User: The target is a thioredoxin domain-containing protein from Thermofilum.

Target sequence: MRGTERLEEGLSQNGVYVYGAGRWVLSEKIPLDADGFYVVYFSNTMCGACRKFNETWFKLTKELSGATFVVVLCDWFARSCRSETAKRLFEIFDVHVSPTLVFLVRENGKITRMYKHEGTITAEGFLAVFDAFKRALGEK

Starting minibinder: QEEEEEEEEEEEKMLKVLEKVQRKNEDREEELSKPPDESGNQFFDLDSDRGWRWDRKKRRFMEVSKKEAKAYNKRLQRELDDQ

The two are predicted to dock like this:
């Protein structure tokens, strides 16, 4: 019946979700192909620290623009994941700490910058990194 | 040569922000028991094939070798393209 911490309404099943038009939409494939700026939140349903961070994440992603926001949700890392797509992303980014954030830029088909942040972060810290990535993009 | 200097300045600006964020985060240690650390925070600038990892003892991002940064870039790009 219960066994998972809610990310937000409708985000309890393992999977990869992309924010768009006010909603988190399940993606059946890795949604990192297009050029752009991404912020990817790796979360586990069994992670208490993730529950504390979710409030910050959902608030900021509703307010910010200029990036594609992605949630990757497993029960417990790639080892215990009911979504093959989410499991693959945990493996690709070698995620062994949750929450983990990845700030990622793809330009002209190539990954050009990546920052991986393990553990929670304050809203102010998130914004500082986010703004730094946006400024770097604008200087190009 | 101007492009190299401009990219190095941009990397320095980015690293200063990341270091400030991470130092502040460590100072706020009461928020979370630290999990086992199998990998640390890391920043890679794949255009320049440079990368940095957080060193908890020095409280700085320490640059990895160019060989390691190139290997990371190649692997990450390949794995994301193969999907």
């Amino acid at each position: 019946m219960r066994g998972t911490e809610r990310l937000e309404e409708g985000l309890s099943q393992n999977g990869v979700y992309v924010y768009g038009a006010g909603r988190w939409v399940l993606s059946e494939k890795i949604p990192l192909d297009a050029d752009g700026f991404y912020v990817v939140y790796f979360s586990n349903t069994m992670c208490g620290a993730c529950r504390k961070f979710n409030e910050t994440w959902f608030k900021l992603t509703k307010e910010l623009s200029g990036a594609t926001f992605v949630v990757v949700l497993c029960d417990w890392f790639a080892r215990s994941c009911r979504s093959e797509t989410a499991k693959r992303l945990f493996e690709i980014f070698d995620v062994h700490v949750s929450p983990t954030l990845v700030f990622l830029v793809r330009e002209n088909g190539k990954i050009t910058r990546m920052y991986k942040h393990e553990g929670t972060i304050t809203a102010e810290g998130f914004l500082a990194v986010f703004d730094a990535f946006k400024r770097a993009l604008g200087e190009k | 040569q101007e492009e190299e200097e401009e990219e190095e300045e941009e990397e320095e600006k980015m690293l200063k922000v990341l270091e400030k964020v991470q130092r502040k985060n460590e100072d706020r240690e009461e928020e979370l028991s630290k999990p086992p650390d199998e990998s640390g925070n890391q920043f890679f600038d794949l255009d320049s094939d440079r990368g940095w990892r957080w060193d908890r003892k020095k409280r700085r991002f320490m640059e990895v070798s160019k060989k390691e940064a190139k290997a990371y870039n190649k692997r990450l790009q390949r794995e994301l393209d193969d999907q």

Model: Every structure and every effect on binding here is a prediction, with no measurement behind it.

User: Explain what p.Met14Lys + p.Arg28Ser + p.Gln83Phe does to binding.

Model: It leaves predicted binding about unchanged. In the binder's first helix, Lys14 still lies against target Ala132 and Phe133, probably through its hydrocarbon stem, though its charge approaches target Arg113. Ser28 gives up contact with target Thr122, while the terminal Phe83 meets target Ile30 and Arg88 as glutamine does. The starting design remains the reference, the best so far, on which each round builds.

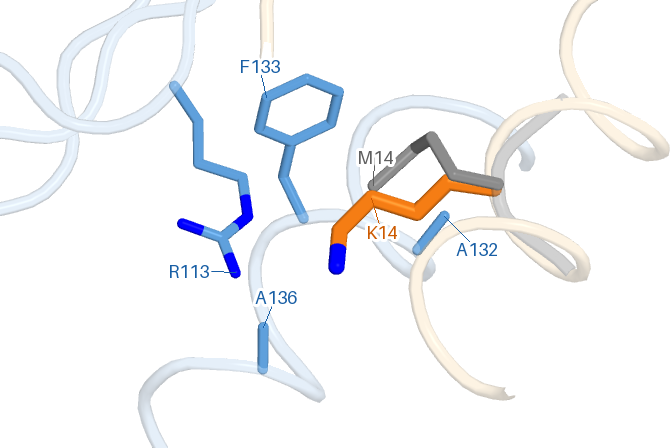
The p.Met14Lys site, with the old side chain gray, the new one orange, and target Arg113, Ala132, Phe133 and Ala136 blue. The close-ups each come from a single predicted structure, whose polar contacts are dashed; a bond that most other predictions lack is treated as absent in the text.

User: Judge p.Arg28Leu + p.Asn41Arg + p.Arg75Glu: does binding drop?

Model: Yes, predicted binding drops sharply, and no reliable pose emerges. In the reference, binder Asn41 hydrogen-bonds to target His117 and the Glu118 backbone, binder Arg75 bonds to the backbone of target Ile92, and binder Arg28 touches target Thr122. A long arginine may not fit asparagine's place, but the three effects cannot be separated.

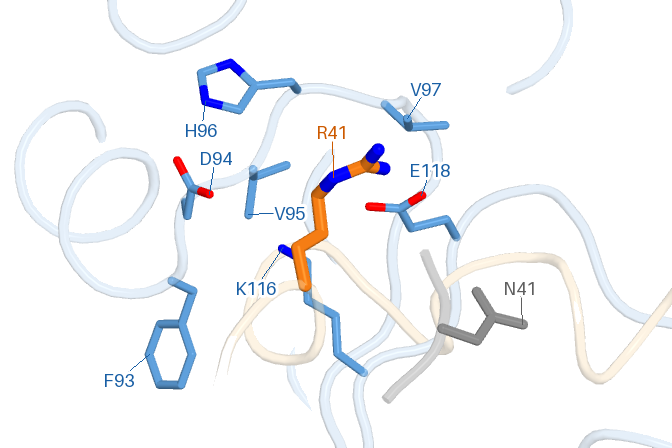
The p.Asn41Arg substitution laid onto the reference pose, near target His96, Val97, Lys116 and Glu118.

User: Is p.Glu10Arg + p.Phe44His deleterious to binding?

Model: No, it is predicted to be neutral. Binder positions 10 and 45 lose their salt bridges to target Arg113, but Arg10 now meets target Glu139, perhaps compensating by removing a repulsion. In the binder's first strand, His44 keeps the backbone hydrogen bond to target Met114.

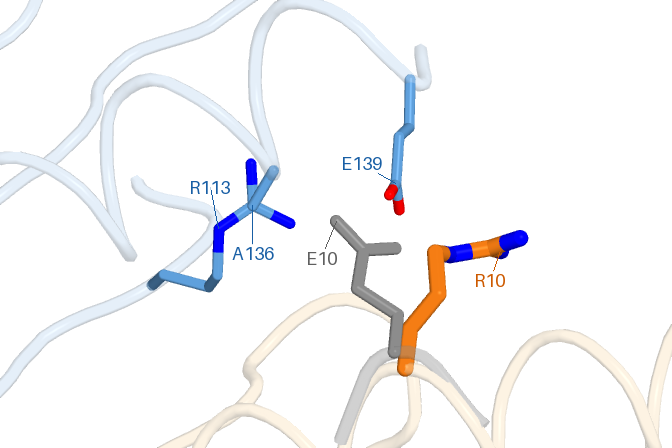
The p.Glu10Arg site with target Arg113, Ala136 and Glu139.

User: What does p.Leu32Phe + p.Leu80Arg do to binding?

Model: It severely impairs predicted binding, leaving no dependable pose. In the reference, binder Leu32 touches target Ala49, and Leu80, in the binder's second helix, nestles against target Ile92, Phe93 and Ile111. Burying a charge in that greasy patch is a plausible cause, though the bulkier Phe32 may contribute.

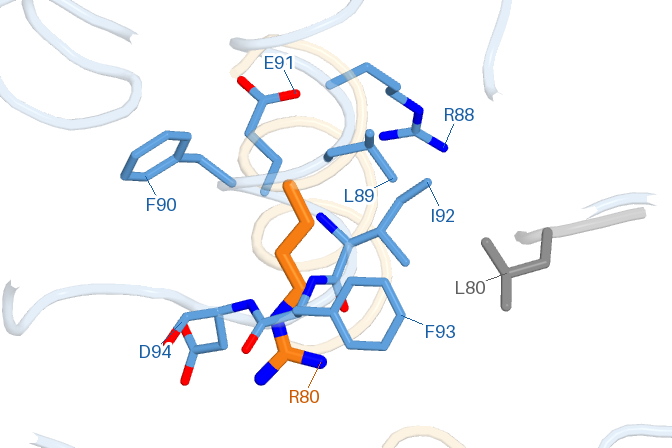
The p.Leu80Arg substitution laid onto the reference pose, near target Leu89, Ile92 and Phe93.

User: Judge p.Leu18Met + p.Gly40Arg + p.Leu80Trp: does binding drop?

Model: Yes, it drops in the prediction. Binder Trp80 keeps leucine's partners and also reaches target Ile30, Leu32 and Arg106, while the backbone of binder Arg40 bonds to target Glu118. Met18, however, loses leucine's packing against target Tyr115 and Val129. That loss may outweigh the gains, or tryptophan may be too large.

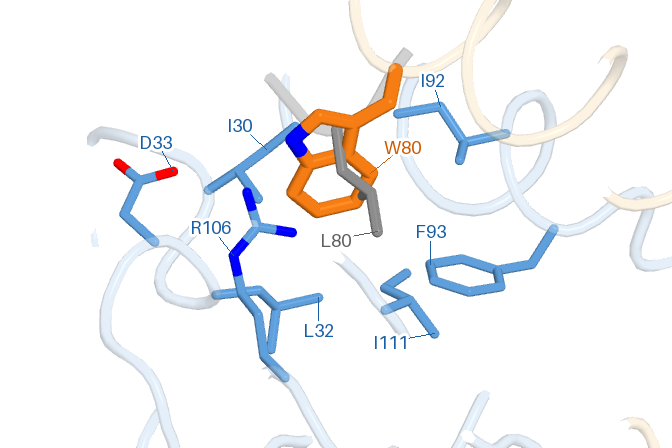
The p.Leu80Trp site with target Ile30, Leu32, Ile92, Phe93, Arg106 and Ile111.

User: Is p.Asn25Gln + p.Asp37Pro + p.Phe43Tyr deleterious?

Model: No, it is predicted to be advantageous, and it becomes the reference. Binder Gln25, a carbon longer than asparagine, turns a glancing contact into hydrogen bonds with target His117 and the Glu118 backbone. In the binder's loop, Pro37 removes a negative charge near target Glu118 and rests on target Val97. Binder Tyr43 stays against target Tyr115 and hydrogen-bonds to target Arg113. Each could help, but none is tested alone.

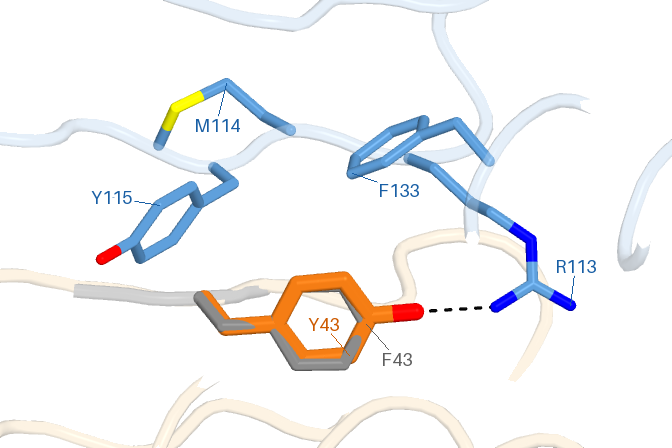
The p.Phe43Tyr site with target Arg113, Met114, Tyr115 and Phe133.

User: Explain the effect of p.Val17Tyr + p.Ser39Asp + p.Asn41His.

Model: It impairs predicted binding relative to the new reference. Binder His41 lacks asparagine's hydrogen bonds to target Tyr115 and His117. Asp39 loses serine's bond to target Glu118 and puts an acid near an acid. Tyr17 trades packing on target Ala128 for a bond to target Arg135. The thinner polar network around the binder's loop is a likely cost.

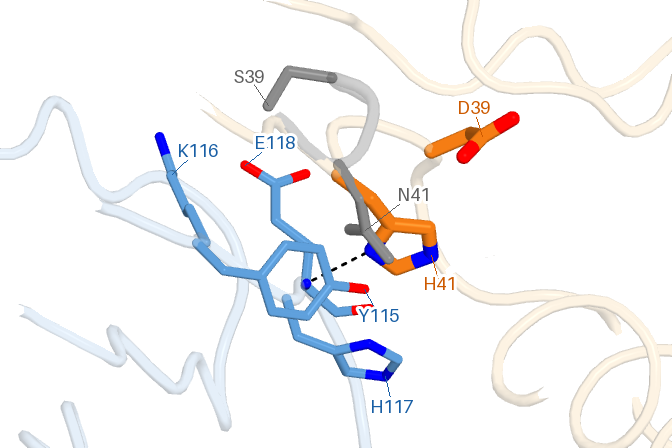
The p.Ser39Asp + p.Asn41His sites with target Tyr115, Lys116, His117 and Glu118.

User: Does binding drop with p.Met14Trp + p.Gln25Tyr + p.Ser39Arg?

Model: Yes, computed binding drops. Binder Trp14 extends its packing to target Arg113 and Ala136, and Arg39 exchanges the bond to target Glu118 for a salt bridge with target Asp94. Tyr25 only grazes the surface, so losing glutamine's bonds to target His117 and Glu118 may be what tips the balance.

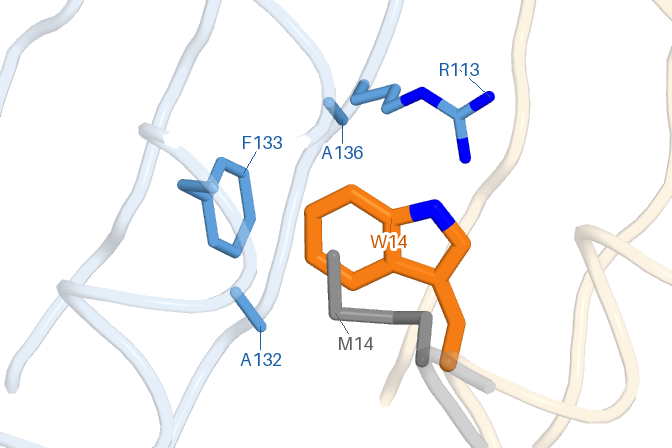
The p.Met14Trp site with target Arg113, Ala132, Phe133 and Ala136.

User: Is p.Tyr72Asn + p.Gln77Pro deleterious?

Model: Yes, it is predicted to be strongly deleterious. Binder Asn72 loses tyrosine's contact with target Met114, and Pro77 loses glutamine's bond to the backbone of target Ile111. The pose shifts, and binder Met14 leaves target Ala132 and Phe133. Proline finds hydrophobic contacts of its own, but it probably distorts the binder's second helix.

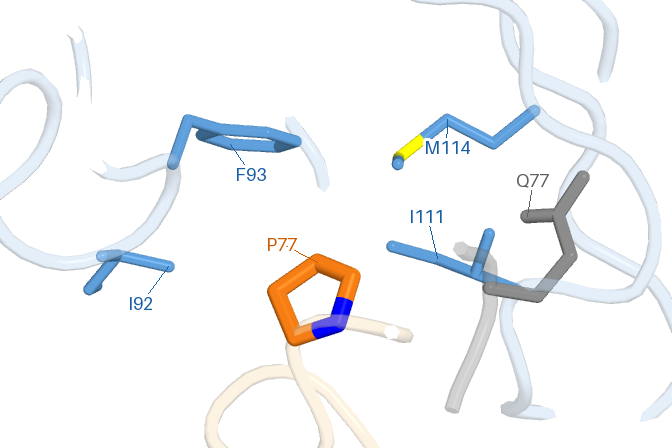
The p.Gln77Pro site, with the old binder laid onto the new pose, beside target Ile92, Phe93, Ile111 and Met114.

User: Explain what p.Met14Leu + p.Gln42Tyr + p.Leu46Pro does.

Model: It greatly impairs modelled binding. Binder Leu14 retains methionine's partners, and Tyr42 retains the backbone pairing with target Lys116. Pro46 still touches target Ile111 and Thr112 but loses its backbone hydrogen bond to the latter. Proline has no amide hydrogen to donate, so fraying at the end of the paired strands is the likeliest explanation.

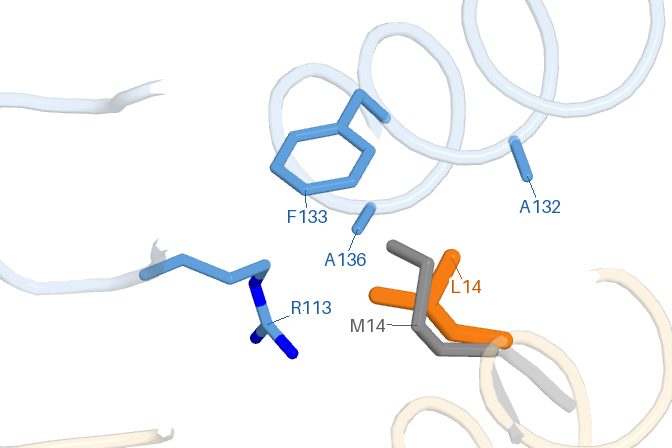
The p.Met14Leu site with target Arg113, Ala132, Phe133 and Ala136.

User: Judge p.Gln22Phe + p.Leu46Met: does binding drop?

Model: Yes, it is expected to drop. Binder Phe22 settles against target His117, and Met46 keeps its backbone bond while adding contact with target Arg113. Meanwhile, binder Asn41 loses its hydrogen bond to target His117, as does binder Ser39 to target Glu118. The new ring may be disturbing this polar cluster.

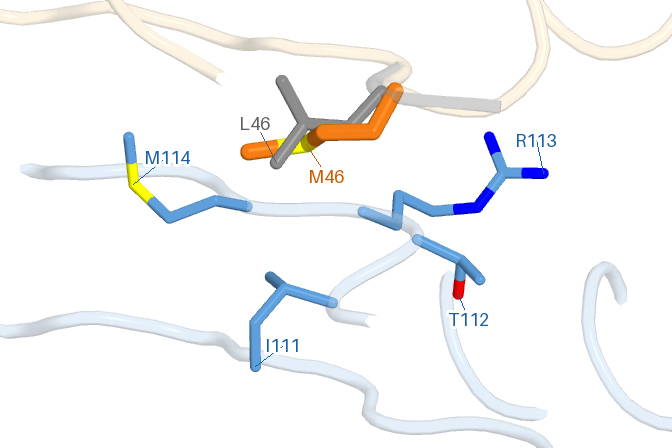
The p.Leu46Met site with target Ile111, Thr112, Arg113 and Met114.

User: Is p.Ser39Ala + p.Phe44Trp + p.Arg75Met deleterious?

Model: No, the prediction is neutral, and the reference stays. Binder Trp44 preserves both backbone pairing and packing with target Met114. Ala39 gives up the hydrogen bond to target Glu118, and Met75 the one to the backbone of target Ile92. Those bonds seem dispensable, unless the larger ring offsets their loss.

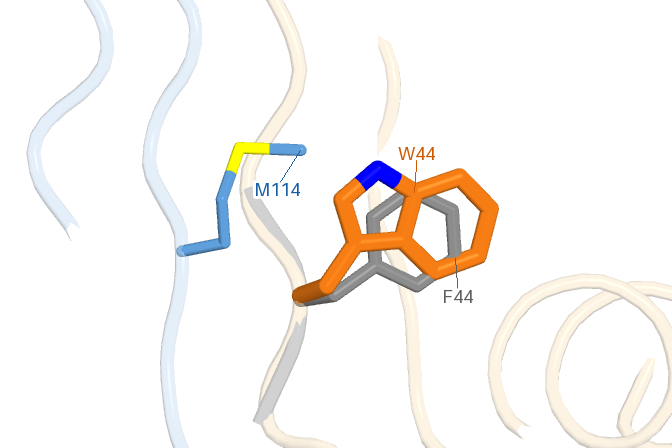
The p.Phe44Trp site with target Met114.

User: What does p.Glu38Leu + p.Leu46Ile do to binding?

Model: It impairs predicted binding, and the contacts do not explain why. Binder position 38 has no lasting target contact before or after, while Ile46 keeps leucine's packing on target Ile111 and Thr112, along with the backbone bond.

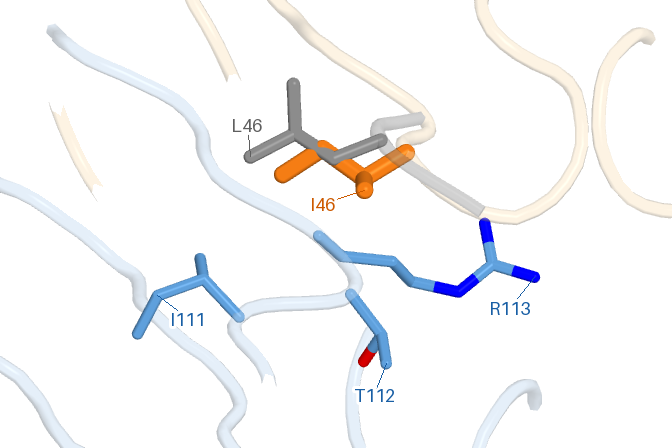
The p.Leu46Ile site with target Ile111, Thr112 and Arg113.

User: Does binding drop with p.Val21Ser + p.Gln25Asn + p.Gln77Asp?

Model: Yes, modelled binding drops. The small, polar Ser21 largely loses valine's hold on target Ile121, Gly125 and Val129, and Asn25 no longer bonds to target His117 or Glu118. Binder Asp77 keeps its hydrogen bond but stops packing against target Lys110 and Ile111. All three thin the interface, so any could contribute.

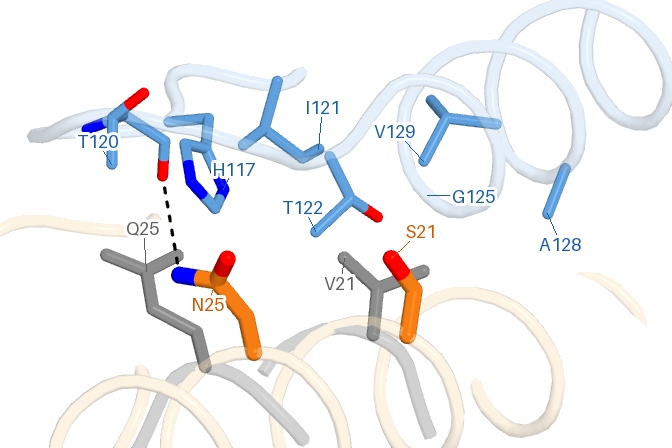
The p.Val21Ser + p.Gln25Asn sites with target His117, Thr120, Ile121, Gly125 and Val129.

User: Is p.Gln42Lys + p.Leu80Arg deleterious?

Model: Yes, severely so in the prediction, which yields no trustworthy pose. Both variants carrying binder Arg80 fare this way, strengthening the inference that the patch at target Ile92, Phe93 and Ile111 rejects charge. Binder Lys42 could also be repelled by target Lys116.

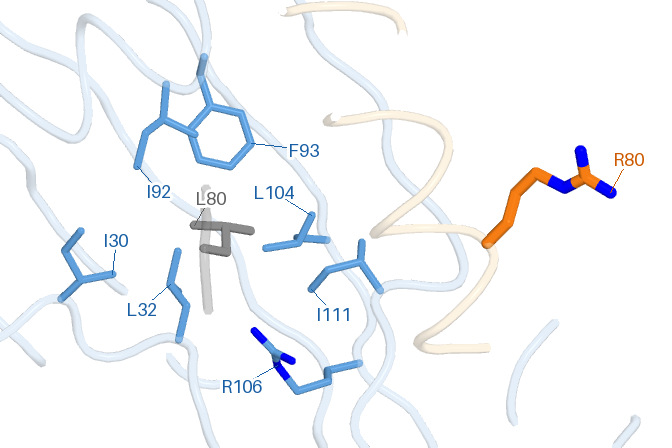
The p.Leu80Arg substitution laid onto the reference pose, near target Ile92, Phe93, Leu104, Arg106 and Ile111.

User: Explain the effect of p.Leu18Trp + p.Val21Leu.

Model: It impairs computed binding. Binder Trp18 additionally reaches target Ala132 and Phe133, while Leu21 trades target Val129 for target His117. Other binder residues lose out: Val17 leaves target Ala132, and Asn41's hydrogen bond and Phe61's packing with target Tyr115 disappear. The larger side chains seem to crowd an already filled interface.

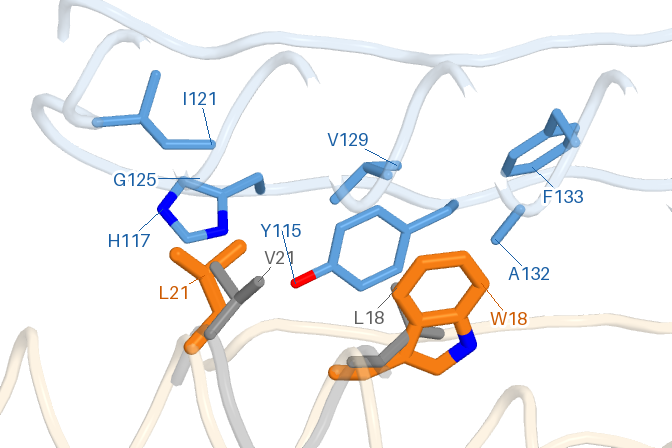
The p.Leu18Trp + p.Val21Leu sites with target Tyr115, His117, Ile121, Val129, Ala132 and Phe133.

User: Judge p.Glu11Ile + p.Glu38Lys: does binding drop?

Model: No, predicted binding climbs, and this becomes the reference. The contacts offer no explanation: neither position steadily touches the target before or after, and binder Tyr43 even loses its bond to target Arg113. Removing two glutamates might ease repulsion within the binder's acidic stretches, but that is conjecture.

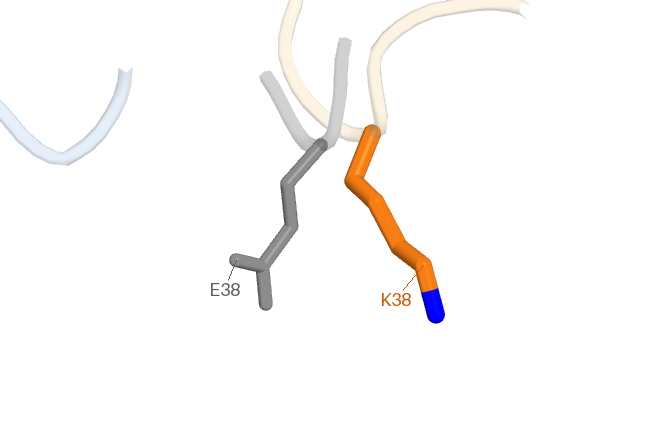
The p.Glu38Lys site, with no target residue close enough to be drawn.

User: Is p.Ser39Gln + p.Leu46Phe deleterious?

Model: No, it is predicted to be neutral and is not carried forward. Binder Gln39 hydrogen-bonds to target Lys116 in place of target Glu118. Phe46 keeps the backbone bond and the packing on target Ile111 and Thr112, suggesting that there is room for a ring.

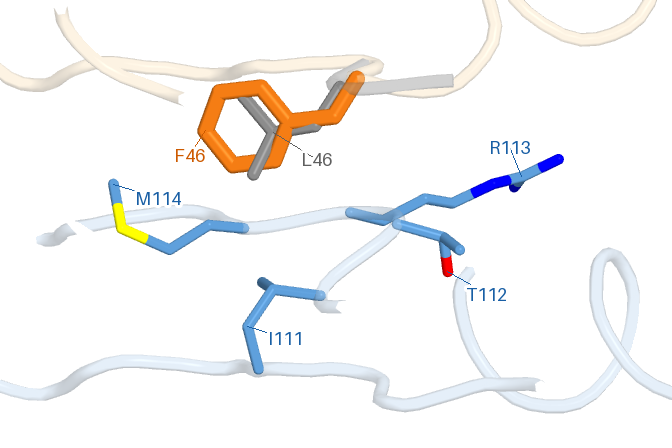
The p.Leu46Phe site with target Ile111, Thr112, Arg113 and Met114.

User: Explain what p.Glu12Arg + p.Phe44Arg does.

Model: It leaves predicted binding about the same, so the reference stands. Binder position 12 makes no stable target contact either way. Arg44 maintains backbone pairing and packing with target Met114, as histidine and tryptophan do, suggesting that the backbone matters more here than the side chain.

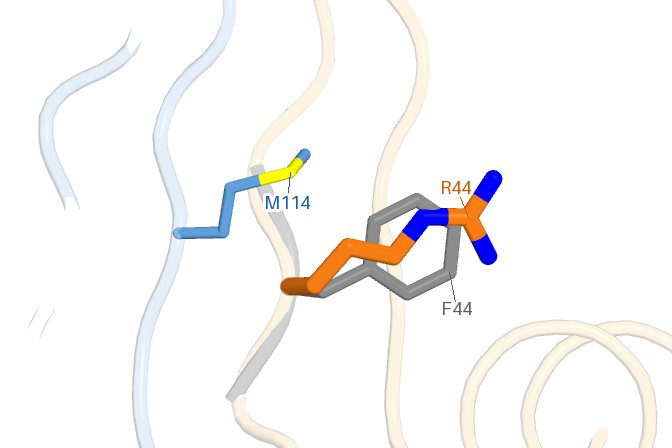
The p.Phe44Arg site with target Met114.

User: Which design is best overall?

Model: It is the one carrying p.Glu11Ile + p.Asn25Gln + p.Asp37Pro + p.Glu38Lys + p.Phe43Tyr, from rounds 6 and 17, and it is predicted to bind far better than the start.

Final sequence: QEEEEEEEEEIEKMLKVLEKVQRKQEDREEELSKPPPKSGNQYFDLDSDRGWRWDRKKRRFMEVSKKEAKAYNKRLQRELDDQ

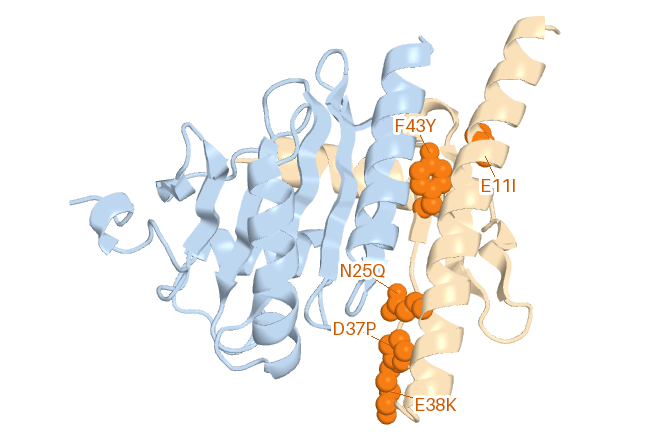
The whole final complex, with the target pale blue, the binder pale orange and the side chains that differ from the start as orange spheres.

User: What does this target want from a binder?

Model: The predictions favor a strand paired with the target's own, flanked by two helices that cover hydrophobic patches. Because the substitutions come in groups, preferences at single positions are inferences.

Binder positions 42, 44 and 46 pair through their backbones with target Lys116, Met114 and Thr112. Position 44 accepts varied side chains, 46 suits leucine or phenylalanine, and 43 places an aromatic ring on target Tyr115. In the first helix, the predictions favor the moderately sized, nonpolar Met14, Val17, Leu18 and Val21 against the target surface around Val129 and Ala132. In the second, binder Leu80 covers target Ile92, Phe93 and Ile111, supported by binder Tyr72, Leu76 and Gln77. Near target His117 and Glu118, the favored partners are the neutral amides of binder Gln25 and Asn41, with fewer acids in the intervening loop.

The changes to avoid, going by the predictions, are arginine at binder position 80, proline at 46 or 77, extra bulk at 18 and 21, serine at 21, and replacing the amides at 25 and 41.